Designing a minibinder against bacterial thymidine kinase

Target sequence: MQSGWRPQNGYIEVICGSMFSGKTEELIRRLRRAQIAKQKVVVFKPKIDNRFHKEKIVSHSKQEIQSIVIKDAEEILQHTVFAQVIGIDEAQFFDNNLIEIVQNLADSGKRVIIAGLDMDYKAVPFEPMPQLLAIAEDITKMHAICMRCGAPANYTYRMTSSKERVVVGAGEVYEARCRHCYESPDEKDEMKAKEKKNEQKAGNIDI

Starting binder sequence: DDDEYEKIEQAREIFRQFRRRLRKFRRRYGRRFARARRRGYSEERIRVLAYNMILALLQIVYNYLWNLRELARQ

Backbone model:
Amino acid sequence: MQSGWRPQNGYIEVICGSMFSGKTEELIRRLRRAQIAKQKVVVFKPKIDNRFHKEKIVSHSKQEIQSIVIKDAEEILQHTVFAQVIGIDEAQFFDNNLIEIVQNLADSGKRVIIAGLDMDYKAVPFEPMPQLLAIAEDITKMHAICMRCGAPANYTYRMTSSKERVVVGAGEVYEARCRHCYESPDEKDEMKAKEKKNEQKAGNIDI
Amino acid sequence: DDDEYEKIEQAREIFRQFRRRLRKFRRRYGRRFARARRRGYSEERIRVLAYNMILALLQIVYNYLWNLRELARQ
């Protein structure tokens, strides 16, 4: 951006990538720069409703910013009238109304910065992220470090056998993997079946 | 005086942006209310849509006033 003051334009920025790619840290970095520039910033996170739900104060690593925990994307509008910059973390957990809410905010001249997972643990696009990516003026795809080989990683690998789309956890449940080291849940199940079959054959031979 | 001329031009741009945003807002909510009418929304759902429309308008108005205030502080 060239020097000199300009009136605030509407603008949509998306920060996407796998778990452990640094999306939340990058979101906080941009929001703090807006605060330094004396802009009013409001940040939202989705309320994740499941049987493991706990009241957790969300702390973003060593850097943190106050956020509003909401259930429905429509709740965003009532908190944003006086804000110039809107942050949205974990956007993949919001309903599809988020797409229209983000467009309304940007069309009103606000800067909207969105962080979220572009794919789930099955490597399936995580709605509403594809639609948000399509309407954004700026996209930043973050890369993690593959836990197996150290290459740039774009996949969220679930180490447990749960089939639920959303399992709350961090390094004990998930790890980052590159394309080469990533294994889909279906591929995982196939490998287990083959190992079981080979063990039965080896046992029979050892008679 | 050069500074005053520049501020006048920037104020005009802020106002043009405001007008464009109002036009876009009118089209968006015109379509939403037309869709709501076609789908037979209840009175309660219409009131929620109207509330969200008012909130969306307030976003535009406040952004306009904010930009004017920031310009005055230059």

Every structure and every change in binding described here came from computation, and none was measured.

Round 1. The model said that Q59M greatly weakened the interface with the target. Gln59, on the binder's second helix, had hydrogen-bonded to the target's Thr80 and the backbone of Leu77 while lying against Thr80, Val81 and Lys110. With methionine there, the binder could not be placed reliably, so there were no new contacts to compare. Methionine is similar in length to glutamine but lacks its amide, which suggested that this site needed a side chain able to form good hydrogen bonds. The starting design remained the current lead.

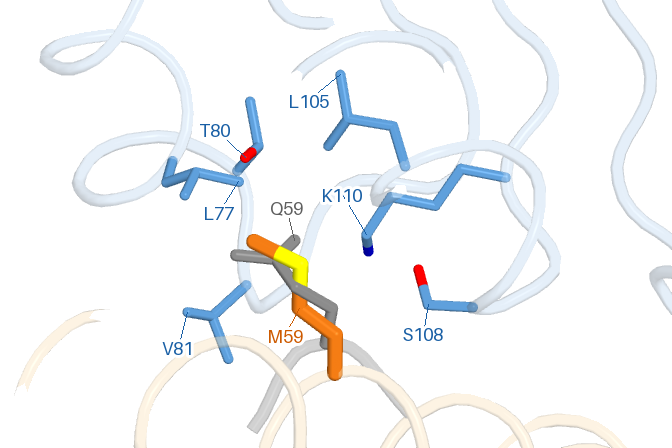
Q59M near the target's Leu77, Thr80, Val81 and Lys110, with the old side chain in gray, the new one in orange and target residues in blue. Dashes in these pictures mark polar contacts in a single prediction; some don't hold up in repeat predictions, and the text doesn't count them.

Round 2. With R21Y, predicted binding improved relative to the current lead. Arg21, on the binder's first helix, had rested against the target's Asp107, Ser108 and Gly109 and hydrogen-bonded to the backbone of Gln8. Tyrosine covered the same three residues but bonded to the backbone of Gly10 instead. The binder's Gln17 took over the bond to Gln8, its Glu6 and Glu13 reached the target's Ser3 and Pro7, and its Asn63 lost a bond to Gly109. A rigid, flat ring with a polar tip may have fitted this stretch of small residues better than a flexible arginine. R21Y was carried forward.

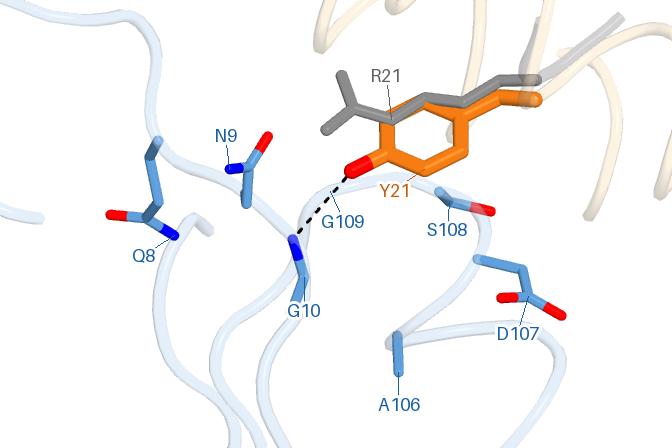
R21Y beside the target's Gln8, Gly10, Asp107, Ser108 and Gly109.

Round 3. Given L58I, affinity for the target was expected to stay about the same. At this second-helix position, leucine and isoleucine both touched the target's Val81. The binder lost Glu6's contact with Ser3 and Arg28's hydrogen bond to Asn104, at no evident cost. The two side chains are hydrophobic isomers, and Val81 seemed indifferent to where the branch fell. Leu58 stayed.

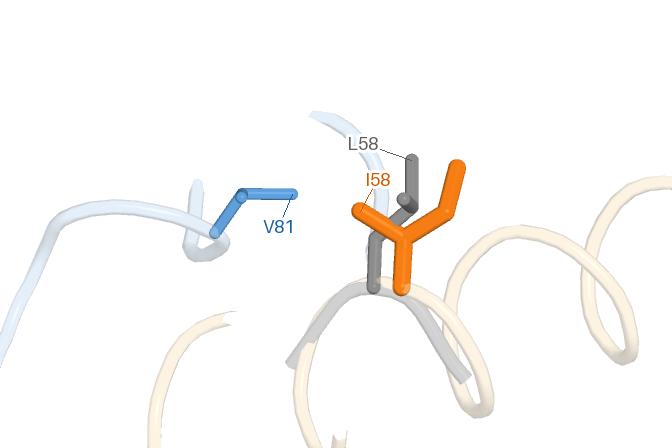
L58I next to the target's Val81.

Round 4. By the model's account, N67V likely diminished binding. In the current lead, Asn67 on the second helix only grazed the target's Trp5 and Pro7, whereas valine sat against Pro7 and Gln8. The binder's Gln59 and Asn63 also gained hydrogen bonds, to Lys110 and the Ser108 backbone. However, the first helix lost contacts with the target's N-terminal loop: Glu6 with Ser3, Gln10 with the Trp5 backbone, and Ile14 with Pro7. The branched valine may have disturbed how that loop lay across the two helices, so closer local packing did not pay. The substitution was dropped.

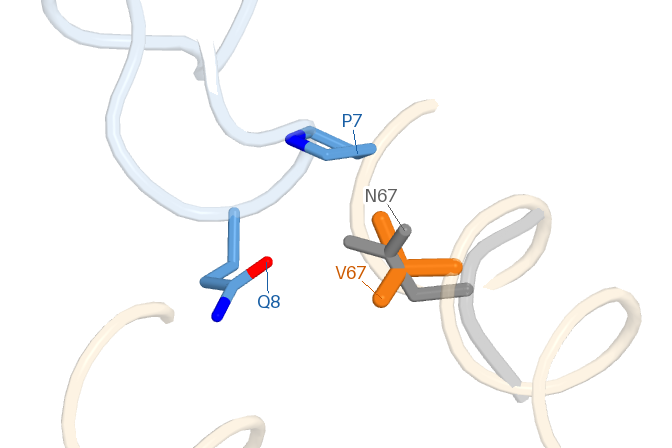
N67V beside the target's Pro7 and Gln8.

Round 5. The model indicated that A56I strengthened the interface. Ala56, on the second helix, had scarcely reached the target's Asn104 and Ser108. Isoleucine extended to both Leu77 and Asn104, which lie in separate target helices. Around it, the binder's Asn52 met Leu77, and its Tyr29 settled against Asn104 and hydrogen-bonded to Glu100, although Arg32 lost its packing with Glu100. The larger hydrophobic side chain probably filled space that alanine had left empty. A56I joined R21Y in the current lead.

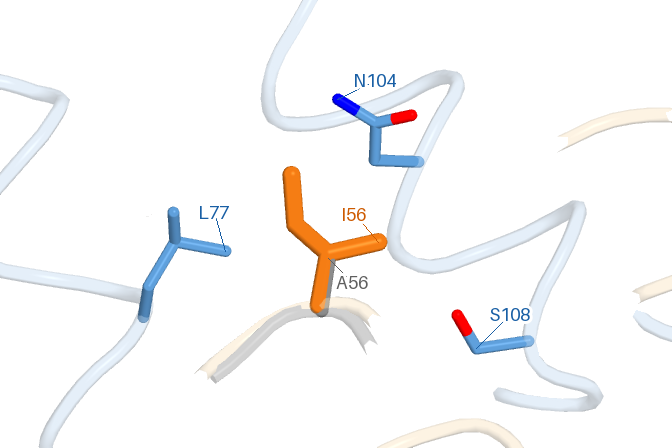
A56I among the target's Leu77, Asn104 and Ser108.

Round 6. For V48R, computed binding was essentially unchanged. Val48, on the second helix, had made only glancing contact with the target's Glu74, and arginine formed a salt bridge with it. Charge pairs at the edge of an interface often bring little, because water already solvates both partners well and a long side chain loses freedom on pairing. That may have been the case here, and Val48 was retained.

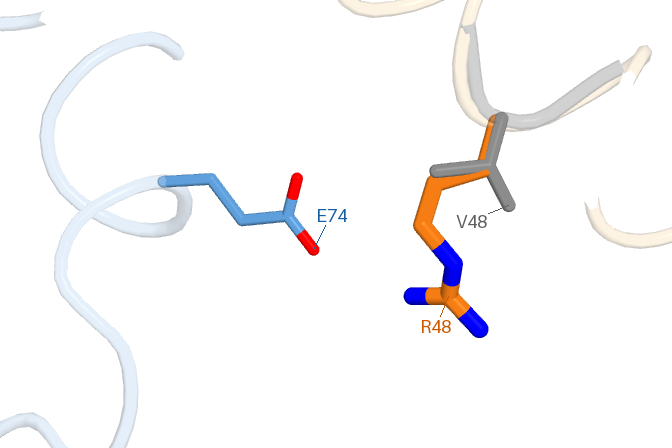
V48R near the target's Glu74.

Round 7. After R32K, predicted affinity held roughly steady. Arg32, on the first helix, had formed a salt bridge with the target's Glu100; lysine preserved it and also lay against the glutamate. Meanwhile, the binder's Tyr29 lost its hydrogen bonds to Glu100 and Asn104 and its packing on Asn104. Either positive side chain appeared to serve, and those Tyr29 contacts seemed dispensable, at least in this variant. The current lead kept Arg32.

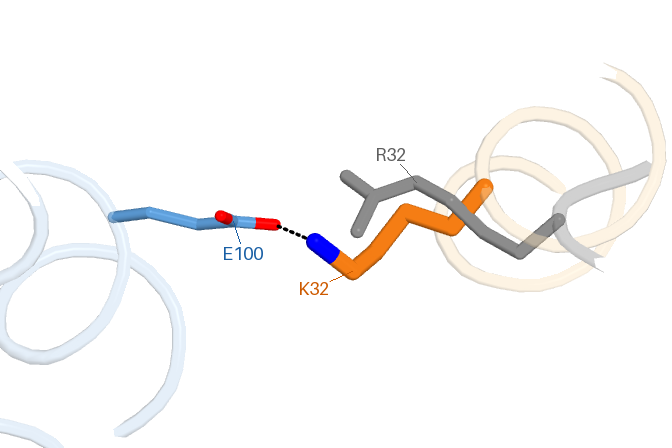
R32K beside the target's Glu100.

Round 8. According to the model, Y21H probably reduced binding. Histidine still touched the target's Asp107 and Ser108, but it lost Gly109 and exchanged tyrosine's hydrogen bond to the Gly10 backbone for one to the Asp107 backbone. Elsewhere, the binder's Asn63 gained contact with Gly109, while Tyr29 and Gln59 lost bonds to Glu100 and the Val81 backbone. The smaller ring was apparently too short to span the site as tyrosine had. Tyr21 remained.

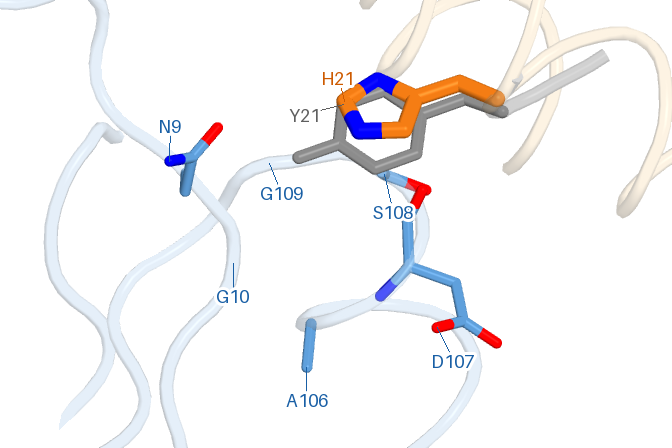
Y21H near the target's Gly10, Asp107, Ser108 and Gly109.

Round 9. In the model, Q10E left the interface about as strong as before. The binder's Gln10, on the first helix, rested against the target's Trp5. Glutamate did likewise and added a hydrogen bond to the Trp5 backbone. The two side chains have nearly the same shape, so the shared packing may have mattered more than the charge or an extra bond to a loop. The substitution was not adopted.

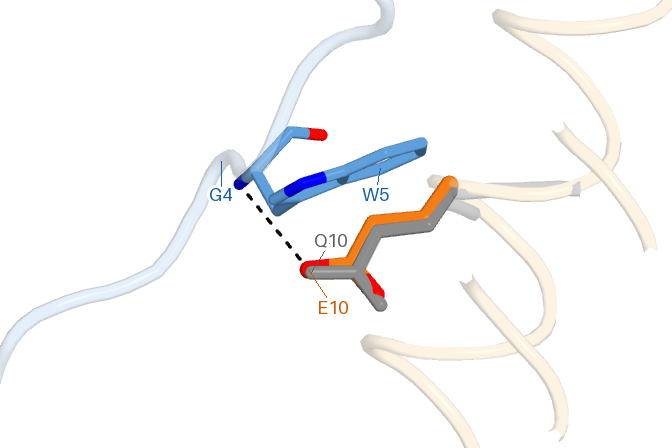
Q10E beside the target's Gly4 and Trp5.

Round 10. With Y62V, modelled binding stayed close to that of the current lead. Tyr62, on the second helix, lay against the target's Val81 and Phe82, and the much smaller valine still reached both. The binder's Arg28 also picked up contact with Glu100. This hydrophobic patch seemed content with a modest nonpolar partner and did not appear to require an aromatic ring. Tyr62 was left in place.

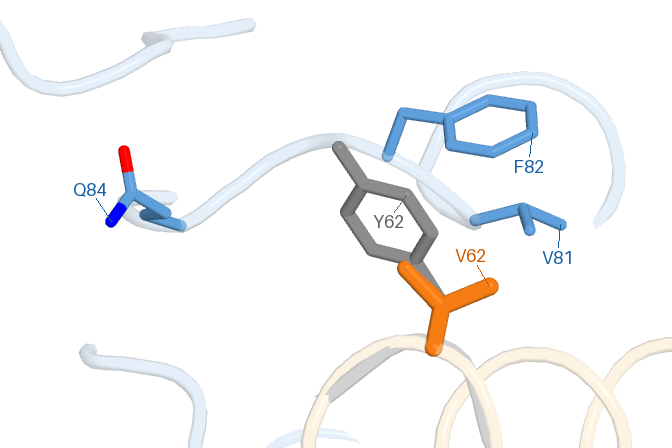
Y62V next to the target's Val81, Phe82 and Gln84.

Round 11. Following Q59H, affinity was forecast to stay about level. In the current lead, Gln59 hydrogen-bonded to the target's Thr80 and to the backbones of Leu77 and Val81. Histidine kept the bonds to Thr80 and Val81, along with the packing on those residues and Lys110, and touched Leu77 without bonding to it. The binder's Glu6 also met the target's Met1. Histidine's ring nitrogens can stand in for an amide, so the contrast with methionine supported the idea that this site needed hydrogen bonds. Gln59 was kept.

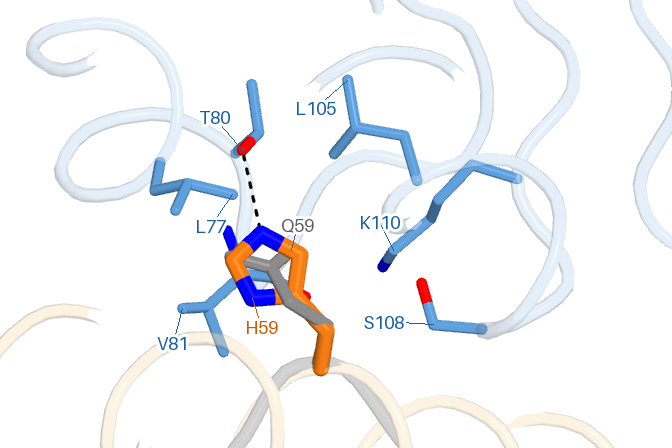
Q59H among the target's Leu77, Thr80, Val81 and Lys110.

Round 12. The prediction was that Y62F likely had little effect on binding. Phenylalanine is tyrosine without the hydroxyl, and it made the same contacts with the target's Val81 and Phe82. Together with the valine result, this implied that nonpolar contact was what position 62 supplied and that the hydroxyl added little. The current lead did not change.

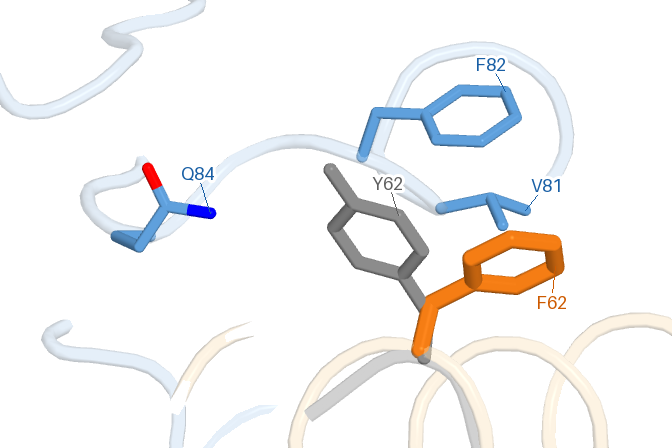
Y62F next to the target's Val81, Phe82 and Gln84.

Round 13. The model said that L71F left the strength of the interface largely intact. Leu71, near the end of the second helix, touched the target's Trp5, as did phenylalanine. The binder's Glu6 also formed a salt bridge with the target's Arg6. Two aromatic rings can pack favorably, but leucine may already have given this tryptophan an adequate hydrophobic surface. Leu71 stayed.

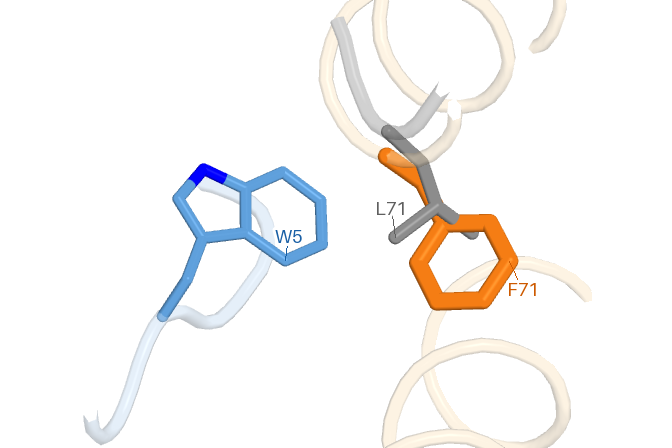
L71F beside the target's Trp5.

Round 14. For Y21Q, predicted binding deteriorated. Glutamine touched only the target's Ser108, giving up tyrosine's contacts with Asp107 and Gly109 and its hydrogen bond to the Gly10 backbone. The binder's Asn63 gained a bond to the Ser108 backbone, while Tyr29 lost its bond to Glu100 and its packing on Asn104. Polarity alone seemed insufficient here, probably because glutamine lacked tyrosine's reach and broad face. It was not carried forward.

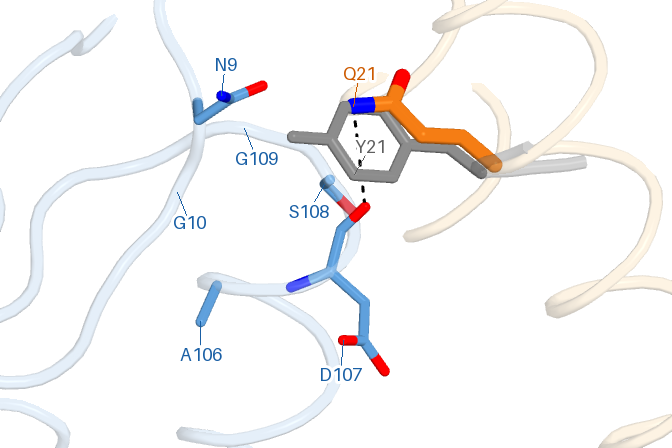
Y21Q near the target's Gly10, Asp107, Ser108 and Gly109.

Round 15. With Y21R, affinity for the target was expected to fall. This restored the original residue, now in the presence of Ile56. Arginine lay against the target's Asp107 and Ser108 and bonded to the backbones of Gln8 and Asp107, but missed Gly109 and Gly10. The binder's Asn63 gained packing and a bond at Gly109, whereas Gln17 lost its bond to Gln8 and Tyr29 lost contacts with Glu100 and Asn104. Of the four residues tried at position 21, only tyrosine bonded to Gly10, a plausible reason for its advantage. Tyr21 was retained.

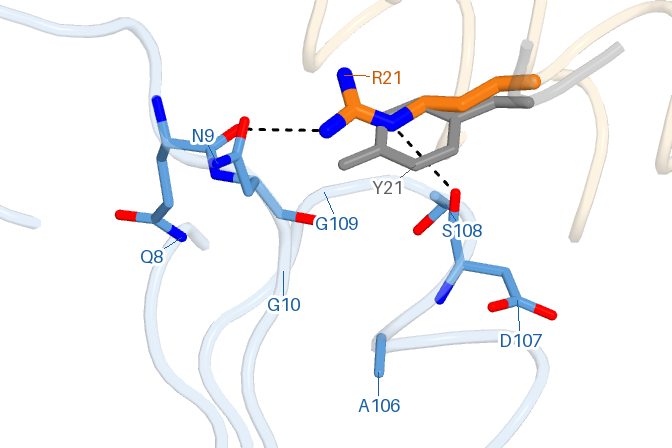
Y21R beside the target's Gln8, Gly10, Asp107, Ser108 and Gly109.

Round 16. From what the model said, I56H likely weakened binding. Isoleucine had touched both Leu77 and Asn104 on the target, but histidine kept only Asn104. The binder's Asn52 gained a hydrogen bond to Glu74, and Tyr29 again lost contacts with Glu100 and Asn104. Neither alanine nor histidine packed against Leu77, which suggested that this site called for hydrophobic bulk that could reach the leucine. Ile56 stayed.

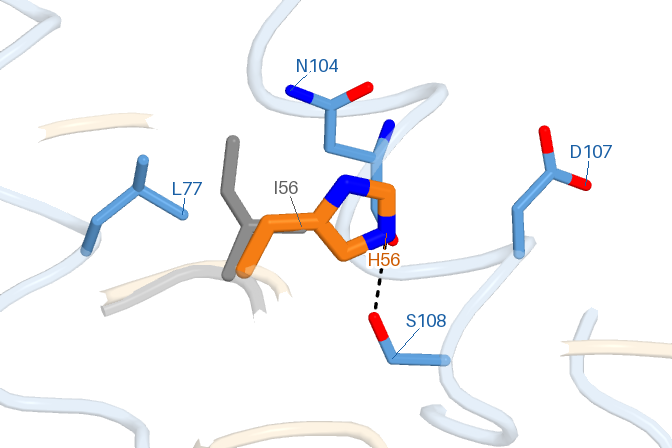
I56H among the target's Leu77, Asn104, Asp107 and Ser108.

The best design overall was the current lead from round 5, carrying R21Y and A56I. Its predicted binding was far better than that of the starting design, and its interface was modelled with confidence.

Final binder sequence: DDDEYEKIEQAREIFRQFRRYLRKFRRRYGRRFARARRRGYSEERIRVLAYNMILILLQIVYNYLWNLRELARQ

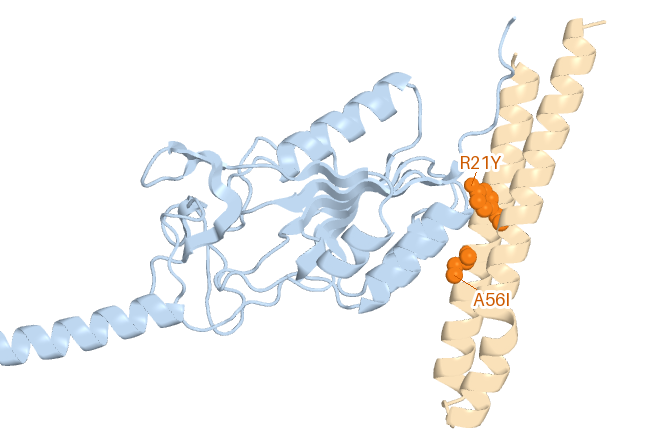
The whole final complex, with the target in pale blue, the binder in pale orange and the side chains that differ from the start as orange spheres.

The predictions favored three features in a binder for this target. Position 21 did best with tyrosine, covering the target's Asp107 to Gly109 and bonding to the Gly10 backbone. Position 56 did best with the hydrophobic isoleucine, spanning Leu77 and Asn104. Position 59 called for a hydrogen-bonding side chain, glutamine or histidine, facing Thr80 and the neighboring backbone.

The surrounding positions were more forgiving. Each nonpolar alternative tried at 58, 62 and 71 served against the target's Val81, Phe82 or Trp5, and either arginine or lysine at 32 paired with Glu100. The binder's Lys24 and Arg28 formed salt bridges with Asp107, but were never varied. An added salt bridge at 48 or hydrogen bond at 10 brought no predicted gain. The predictions argued against histidine, glutamine or arginine at 21, alanine or histidine at 56, valine at 67 and, most strongly, methionine at 59.